Changing a nanobody against the cation-independent mannose-6-phosphate receptor

The target is an MRH domain of the human cation-independent mannose-6-phosphate receptor: VDCQVTDLAGNEYDLTGLSTVRKPWTAVDTSVDGRKRTFYLSVCNPLPYIPGCQGSAVGSCLVSEGNSWNLGVVQMSPQAAANGSLSIMYVNGDKCGNQRFSTRITFECAQISGSPAFQLQDGCEYVFIWRTVEACPV

The starting binder is a nanobody (VHH): ELQLVESGGGLVQAGGSLTVSCAASGFTLVNYNVHWSRQAPGKERELVATIETIGSIYYADTVKGRFTISRDNAKNTLYLQMNSLKPEDTAMYYCAREGGIRTGEFYWGQGTQVTVSG

The predicted pose of the binder on its target:
């Protein structure tokens, strides 16, 4: 999908620098009972092949205890809110109760070469925060 | 309004069985990670059992093989079946839903007392 976006104030953003990497971005979290969770995330383009992350156009994948889940597919371009914050939404993942898993990545402009960090799970939605110079206006 | 209401606690003889229930309202229970925790007098609250949206189930070592977590989607209710009860299982039992504004935040019920006499 298109990796460029303009907010309502006219600021322009381009996340392409995060979409052309050779390896998928990863984030790691530890559940309250000590189990390790590894997330694979893409930006604008689907993830490369990852064993167990089946499906077309997967944007977000969870791996835990030898199993994996599709947490949403690449369907929508990045969005800018009125306050200039950038986000990516991946939806239509694997079945989660009576819904489907989804992923939300919130980007913050920062003068660092950052990577995604798991923020929280709100039911079927997994939320990540990503501080990076790539999220600064161009 | 989001609510979690536990019930089914009581006094039970050691070696006996009891089921506690947690009725959820204001959200669809099957779409969330949900937990049973317990707190004995003078002790910290401890995680007893978890059922996650990915299907994983966790039990604390102290209850494995004796306790079973389950849920009934039609009744929007979480259960904890407790067998082979011991005096050390005496505690206030709470159900909780994971999720909120911050990592590690839970919505808690009011609790139901389970007392195991030897």
């Amino acid at each position: 999908v298109d990796c460029q976006v303009t907010d309502l104030a006219g600021n322009e953003y381009d996340l392409t620098g995060l979409s052309t990497v050779r390896k998928p971005w990863t984030a790691v979290d530890t559940s309250v009972d000590g189990r390790k969770r590894t997330f694979y995330l893409s930006v604008c383009n689907p993830l490369p092949y990852i064993p167990g992350c089946q499906g077309s156009a997967v944007g977000s994948c969870l791996v835990s205890e030898g199993n994996s889940w599709n947490l949403g597919v690449v369907q929508m371009s990045p969005q800018a809110a009125a306050n200039g914050s950038l986000s990516i939404m991946y939806v239509n993942g694997d079945k989660c109760g009576n819904q489907r898993f989804s992923t939300r990545i919130t980007f913050e402009c920062a003068q660092i070469s950052g990577s995604p960090a798991f923020q929280l799970q709100d039911g079927c939605e997994y939320v990540f925060i990503w501080r990076t110079v790539e999220a600064c206006p161009v | 309004e989001l609510q979690l209401v536990e019930s089914g606690g009581g006094l039970v003889q050691a070696g006996g069985s009891l089921t506690v229930s947690c009725a959820a309202s204001g959200f669809t229970l099957v779409n969330y990670n949900v937990h049973w925790s317990r707190q004995a007098p003078g002790k910290e609250r401890e995680l007893v059992a978890t059922i996650e949206t990915i299907g994983s189930i966790y039990y604390a070592d102290t209850v494995k093989g004796r306790f079973t977590i389950s849920r009934d989607n039609a009744k929007n209710t979480l259960y904890l079946q407790m067998n082979s009860l011991k005096p050390e299982d005496t505690a206030m039992y709470y159900c909780a839903r994971e999720g909120g504004i911050r990592t590690g935040e839970f919505y808690w019920g009011q609790g139901t007392q389970v007392t195991v006499s030897g």

The site spans target strands carrying Arg37, Trp69, Cys96, Phe101 and Gln119 to Asp122, and loops carrying Val32, Asp33, Asn98 and Cys124. Numbering is sequential along each chain and follows no antibody scheme. All structures and outcomes here come from a prediction model, so real binding may differ. Each mutant is compared with the parent sequence, the best design up to that point.

What does p.Glu105Tyr do in the binder's CDR3, where the glutamate has no steady contact with the target?

Result: Predicted binding is essentially unchanged, and the change is not kept. The tyrosine finds no lasting partner either, which probably explains the indifference.

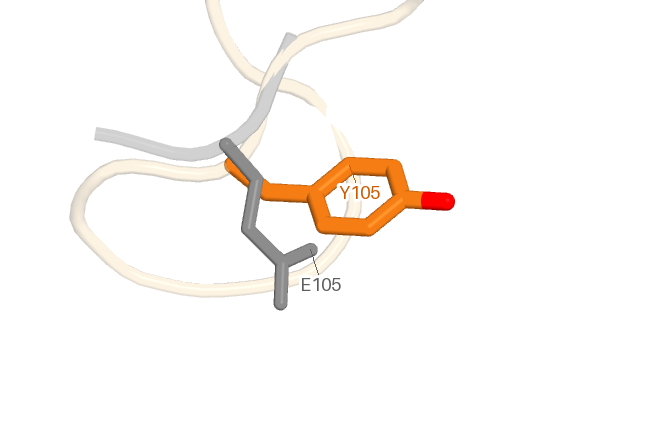
Close-up of p.Glu105Tyr, with the old side chain gray and the new one orange; target residues, blue when shown, are too distant to appear. In every panel, a dashed line is a polar contact in that particular model; the description keeps to bonds found in a majority of the models.

What follows from p.Thr103Gly, which removes a CDR3 threonine that hydrogen-bonds to the backbone of target Gln119?

Result: Computed binding stays about level, and the parent sequence stands. Glycine makes no steady contact, so the hydrogen bond seems to contribute little.

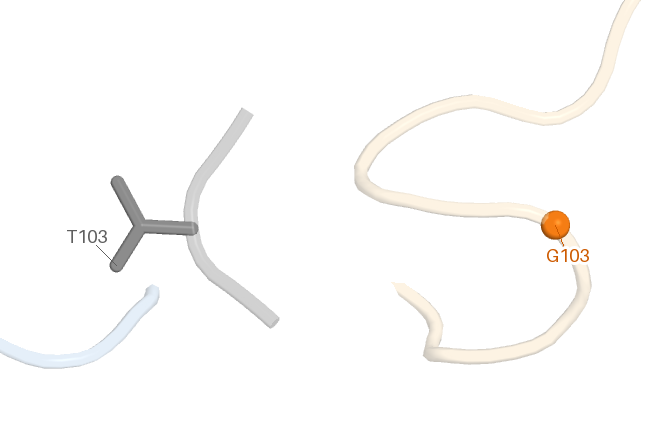
The p.Thr103Gly change, with the old binder laid onto the new pose and no target residue near enough to draw.

How does p.Thr103Tyr fare, putting an aromatic ring in place of that same threonine?

Result: Predicted binding is slightly improved, and this mutant becomes the parent sequence. Tyr103 gives up the hydrogen bond and brushes target Gln119 and Leu120. A little extra surface coverage may account for the gain.

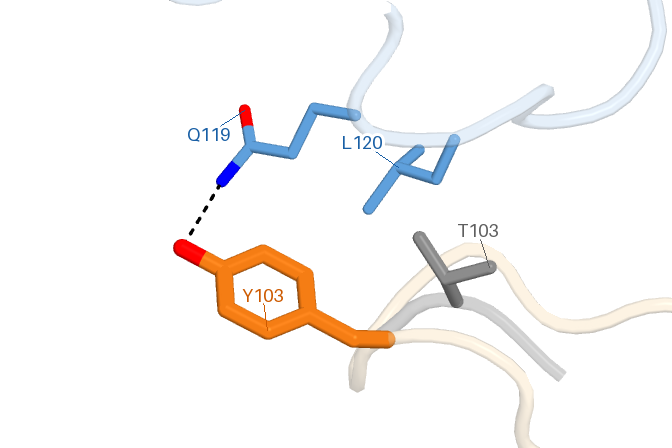
The p.Thr103Tyr change beside target Gln119 and Leu120.

What about p.Asn31Leu in CDR1? The asparagine hydrogen-bonds to the side chain and backbone of target Asn98, rests against Gln99 and Cys124, and shares a backbone hydrogen bond with Cys124.

Result: Computed binding goes down, so Asn31 stays. Leucine still meets target Gln99 and Cys124, but those hydrogen bonds vanish. It is similar in size but has no amide, suggesting that this spot needs polar pairing as well as shape.

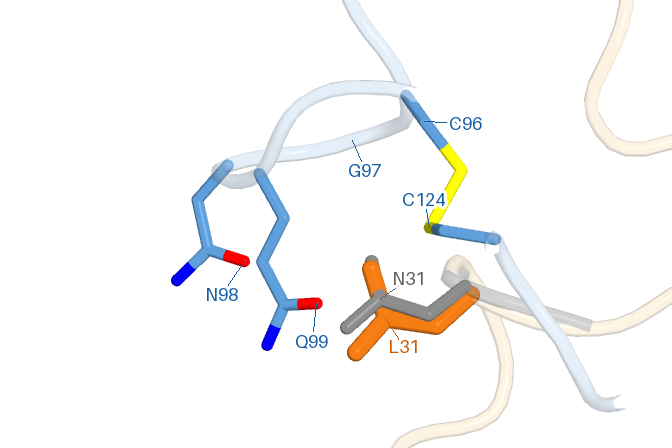
The p.Asn31Leu change among target Cys96, Gly97, Asn98, Gln99 and Cys124.

What happens with p.Thr53Leu in CDR2, where the threonine sits against target Cys96 and Phe101 and hydrogen-bonds to Gln121?

Result: The mutant is expected to be a far weaker binder and is dropped. The model cannot place it reliably, so its contacts are unknown. Leucine is larger and lacks the hydroxyl, and it may both crowd the site and leave target Gln121 short of a partner.

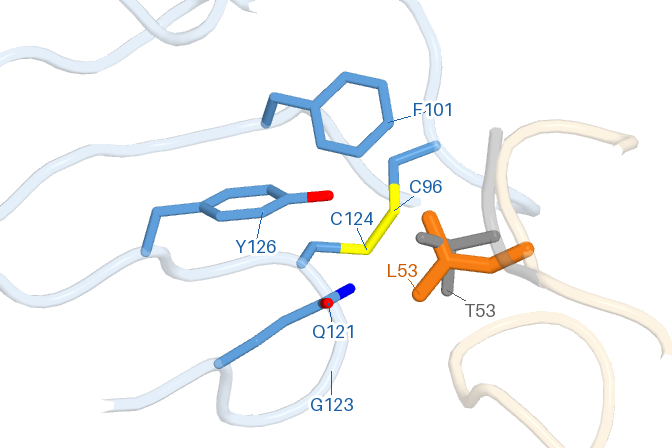
The p.Thr53Leu change with nearby target residues, including Cys96, Phe101 and Gln121.

What is the effect of p.Glu98Gln, which neutralizes a CDR3 glutamate in light contact with target Arg37 and Gln121?

Result: Predicted binding is reduced, and Glu98 is retained. The glutamine grazes only target Gln121, and binder Asn31 loses its backbone bond to target Cys124. Attraction between the glutamate and the arginine plausibly matters even when contact is light.

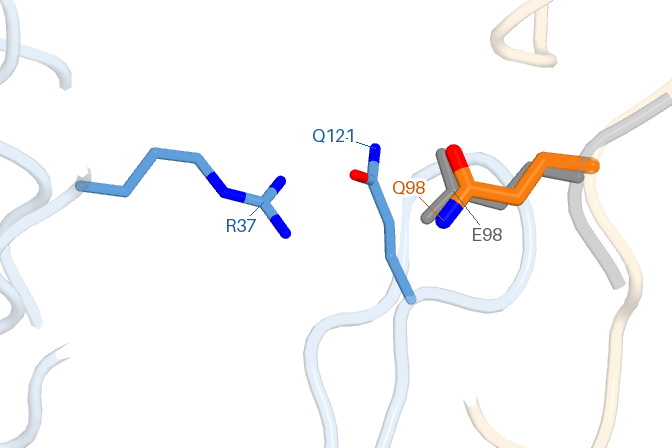
The p.Glu98Gln change near target Arg37 and Gln121.

How does the binder respond to p.Thr50Asn, at a CDR2 threonine that only skims target Val32?

Result: Computed binding goes up, and Asn50 joins Tyr103 in the parent sequence. The asparagine hydrogen-bonds to target Asp33, probably because its amide reaches farther than the hydroxyl. This appears to outweigh binder Ile54 losing contact with target Leu62 and Phe101.

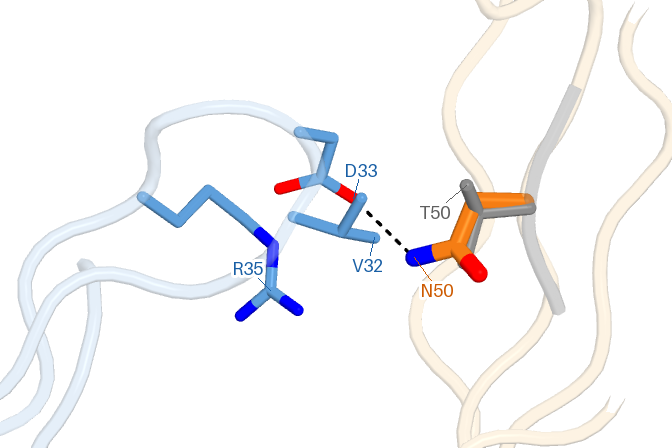
The p.Thr50Asn change beside target Val32, Asp33 and Arg35.

What does p.Gly100Arg do at a CDR3 glycine that lies just within reach of target Leu120?

Result: Predicted binding is about the same, so the glycine remains. The arginine forms salt bridges with target Asp122 and Glu125, but binder Tyr103 loses the contacts with target Asp29 and Phe118 that it has in the parent sequence. Gain and loss may cancel.

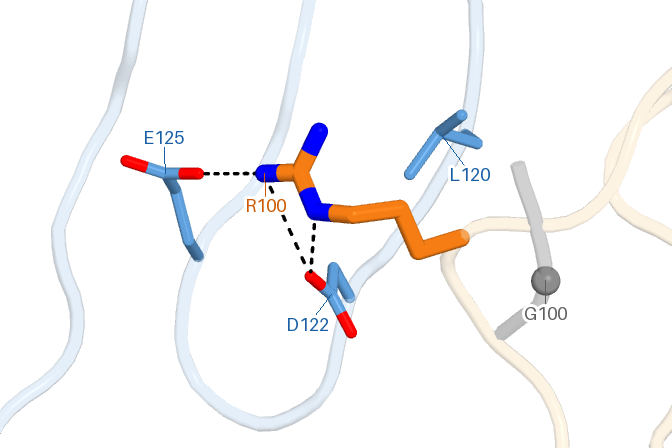
The p.Gly100Arg change with target Leu120, Asp122 and Glu125.

How does p.Glu105Tyr behave in the present parent sequence, where the glutamate still has no steady target partner?

Result: Computed binding again hardly moves, and the change is left out. The tyrosine stays clear of the target. Contacts appear elsewhere, including a salt bridge from binder Arg97 to target Asp122, without evident benefit.

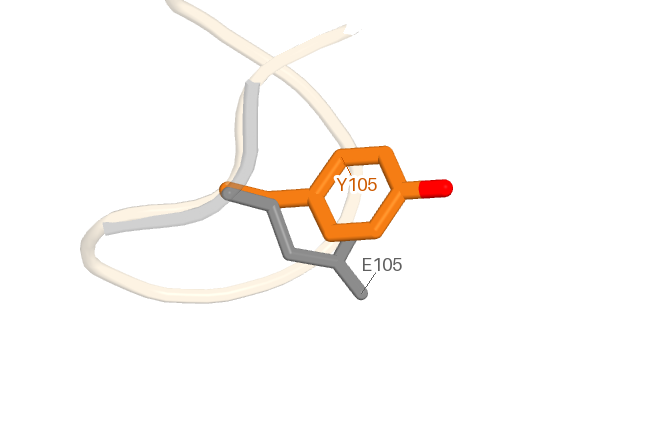
The p.Glu105Tyr change, with no target residue close enough to show.

What comes of p.Tyr103Pro, given that the binder's tyrosine now hydrogen-bonds to target Asp29 and leans on Phe118?

Result: The change is predicted to strengthen binding slightly, and Pro103 is carried forward with Asn50. Proline trades those contacts for packing against target Gln119. That alone does not explain the gain, though its rigid ring may steady CDR3.

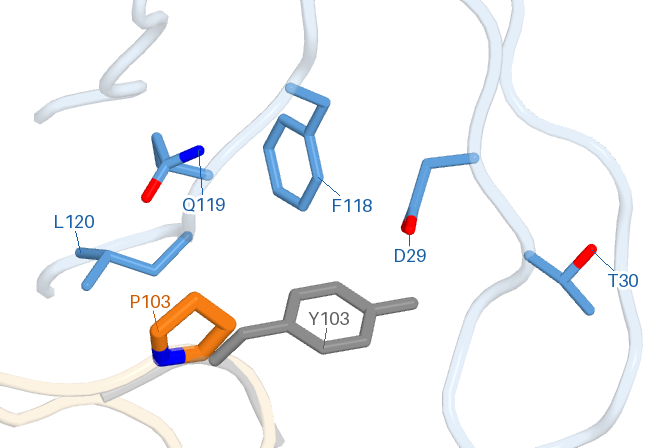
The p.Tyr103Pro change among target Asp29, Thr30, Phe118, Gln119 and Leu120.

What about p.Thr53Gln, which puts a longer polar side chain where the binder's threonine meets target Cys96, Phe101 and Gln121?

Result: Computed binding goes down sharply, and Thr53 stays. No trustworthy bound arrangement emerges. Since polar glutamine and nonpolar leucine both fare badly, the small, branched shape of threonine is probably important.

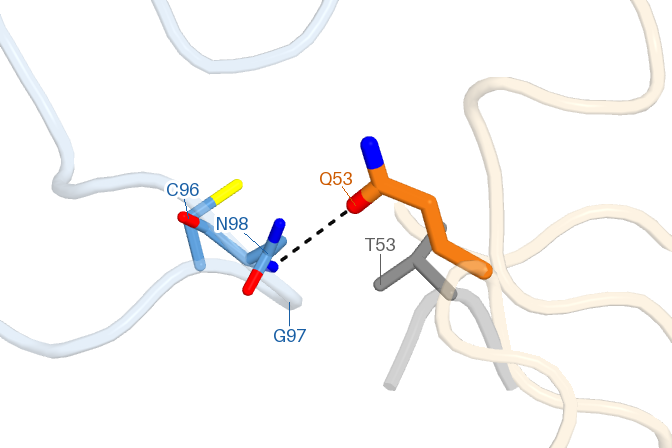
The p.Thr53Gln change near target Cys96, Gly97 and Asn98, with the old binder laid onto the new pose.

What happens with p.Arg102Val, at a CDR3 arginine that makes only glancing contact with target Leu120?

Result: Predicted binding is greatly reduced, and the arginine is kept. The model finds no dependable placement for this mutant. The old contact is too slight to explain the loss; the arginine may support the loop's shape or complement acidic target residues nearby.

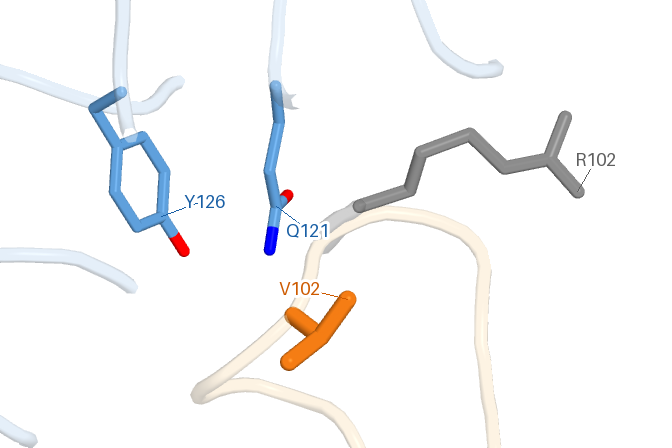
The p.Arg102Val change near target Gln121 and Tyr126, with the old binder laid onto the new pose.

How does p.Glu52Ser fare, removing a CDR2 negative charge that sits close to the like charge of target Asp33?

Result: This mutant is expected to be a much weaker binder and is set aside. The nanobody docks differently, and the serine has no steady contact. Relieving repulsion would be expected to help, so the immediate contacts do not explain this. In the starting design Glu52 forms a salt bridge with target Arg35, hinting that its charge helps orient the binder.

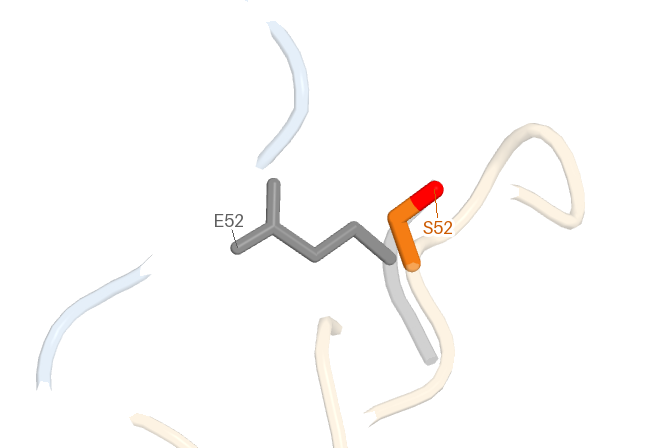
The p.Glu52Ser change, with the old binder laid onto the new pose and no target residue in drawing range.

What does p.Asn50Lys do, placing a positive charge where the binder's asparagine hydrogen-bonds to target Asp33?

Result: It is predicted to weaken binding, so Asn50 remains. The lysine lies against target Val32 without pairing with Asp33, and binder Asn31 loses its backbone bond to target Cys124. Lysine may be too long for a bond that threonine is too short to make.

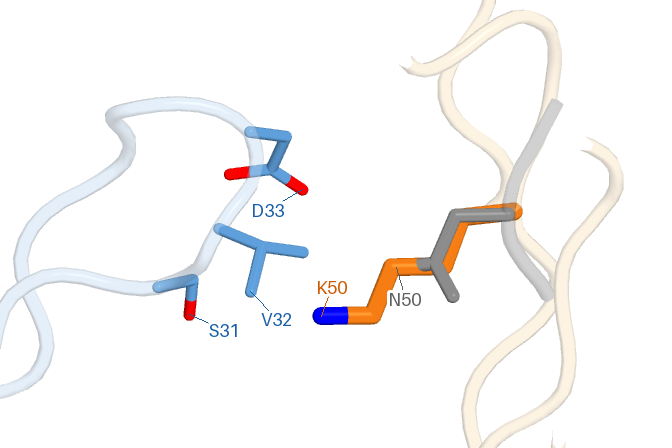
The p.Asn50Lys change beside target Ser31, Val32 and Asp33.

The best design overall carries p.Thr50Asn and p.Thr103Pro: ELQLVESGGGLVQAGGSLTVSCAASGFTLVNYNVHWSRQAPGKERELVANIETIGSIYYADTVKGRFTISRDNAKNTLYLQMNSLKPEDTAMYYCAREGGIRPGEFYWGQGTQVTVSG

It is expected to be a far stronger binder than the starting nanobody, and its interface is modelled with confidence.

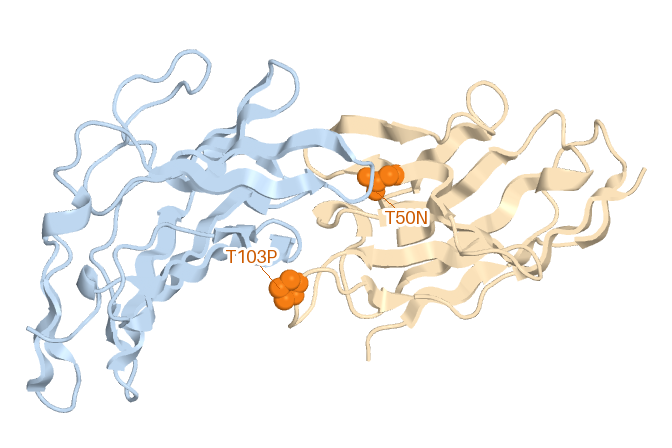
The whole final complex, with the target pale blue, the binder pale orange and the side chains that differ from the start as orange spheres.

What does this target want from a binder? The predictions favor compact polar side chains of matching reach in CDR1 and CDR2: Asn31 against target Asn98 and Cys124, Asn50 against Asp33, and Thr53 against Cys96, Phe101 and Gln121. They also favor keeping binder Glu98, which ends up in a salt bridge with target Arg37, along with binder Glu52 and Arg102, whose roles are less clear. Proline has a slight edge at binder position 103, while arginine at 100 and tyrosine at 105 bring no net gain. The predictions argue against leucine at 31, lysine at 50, larger side chains at 53, and removing a charged residue merely because its contacts look faint or unfavorable.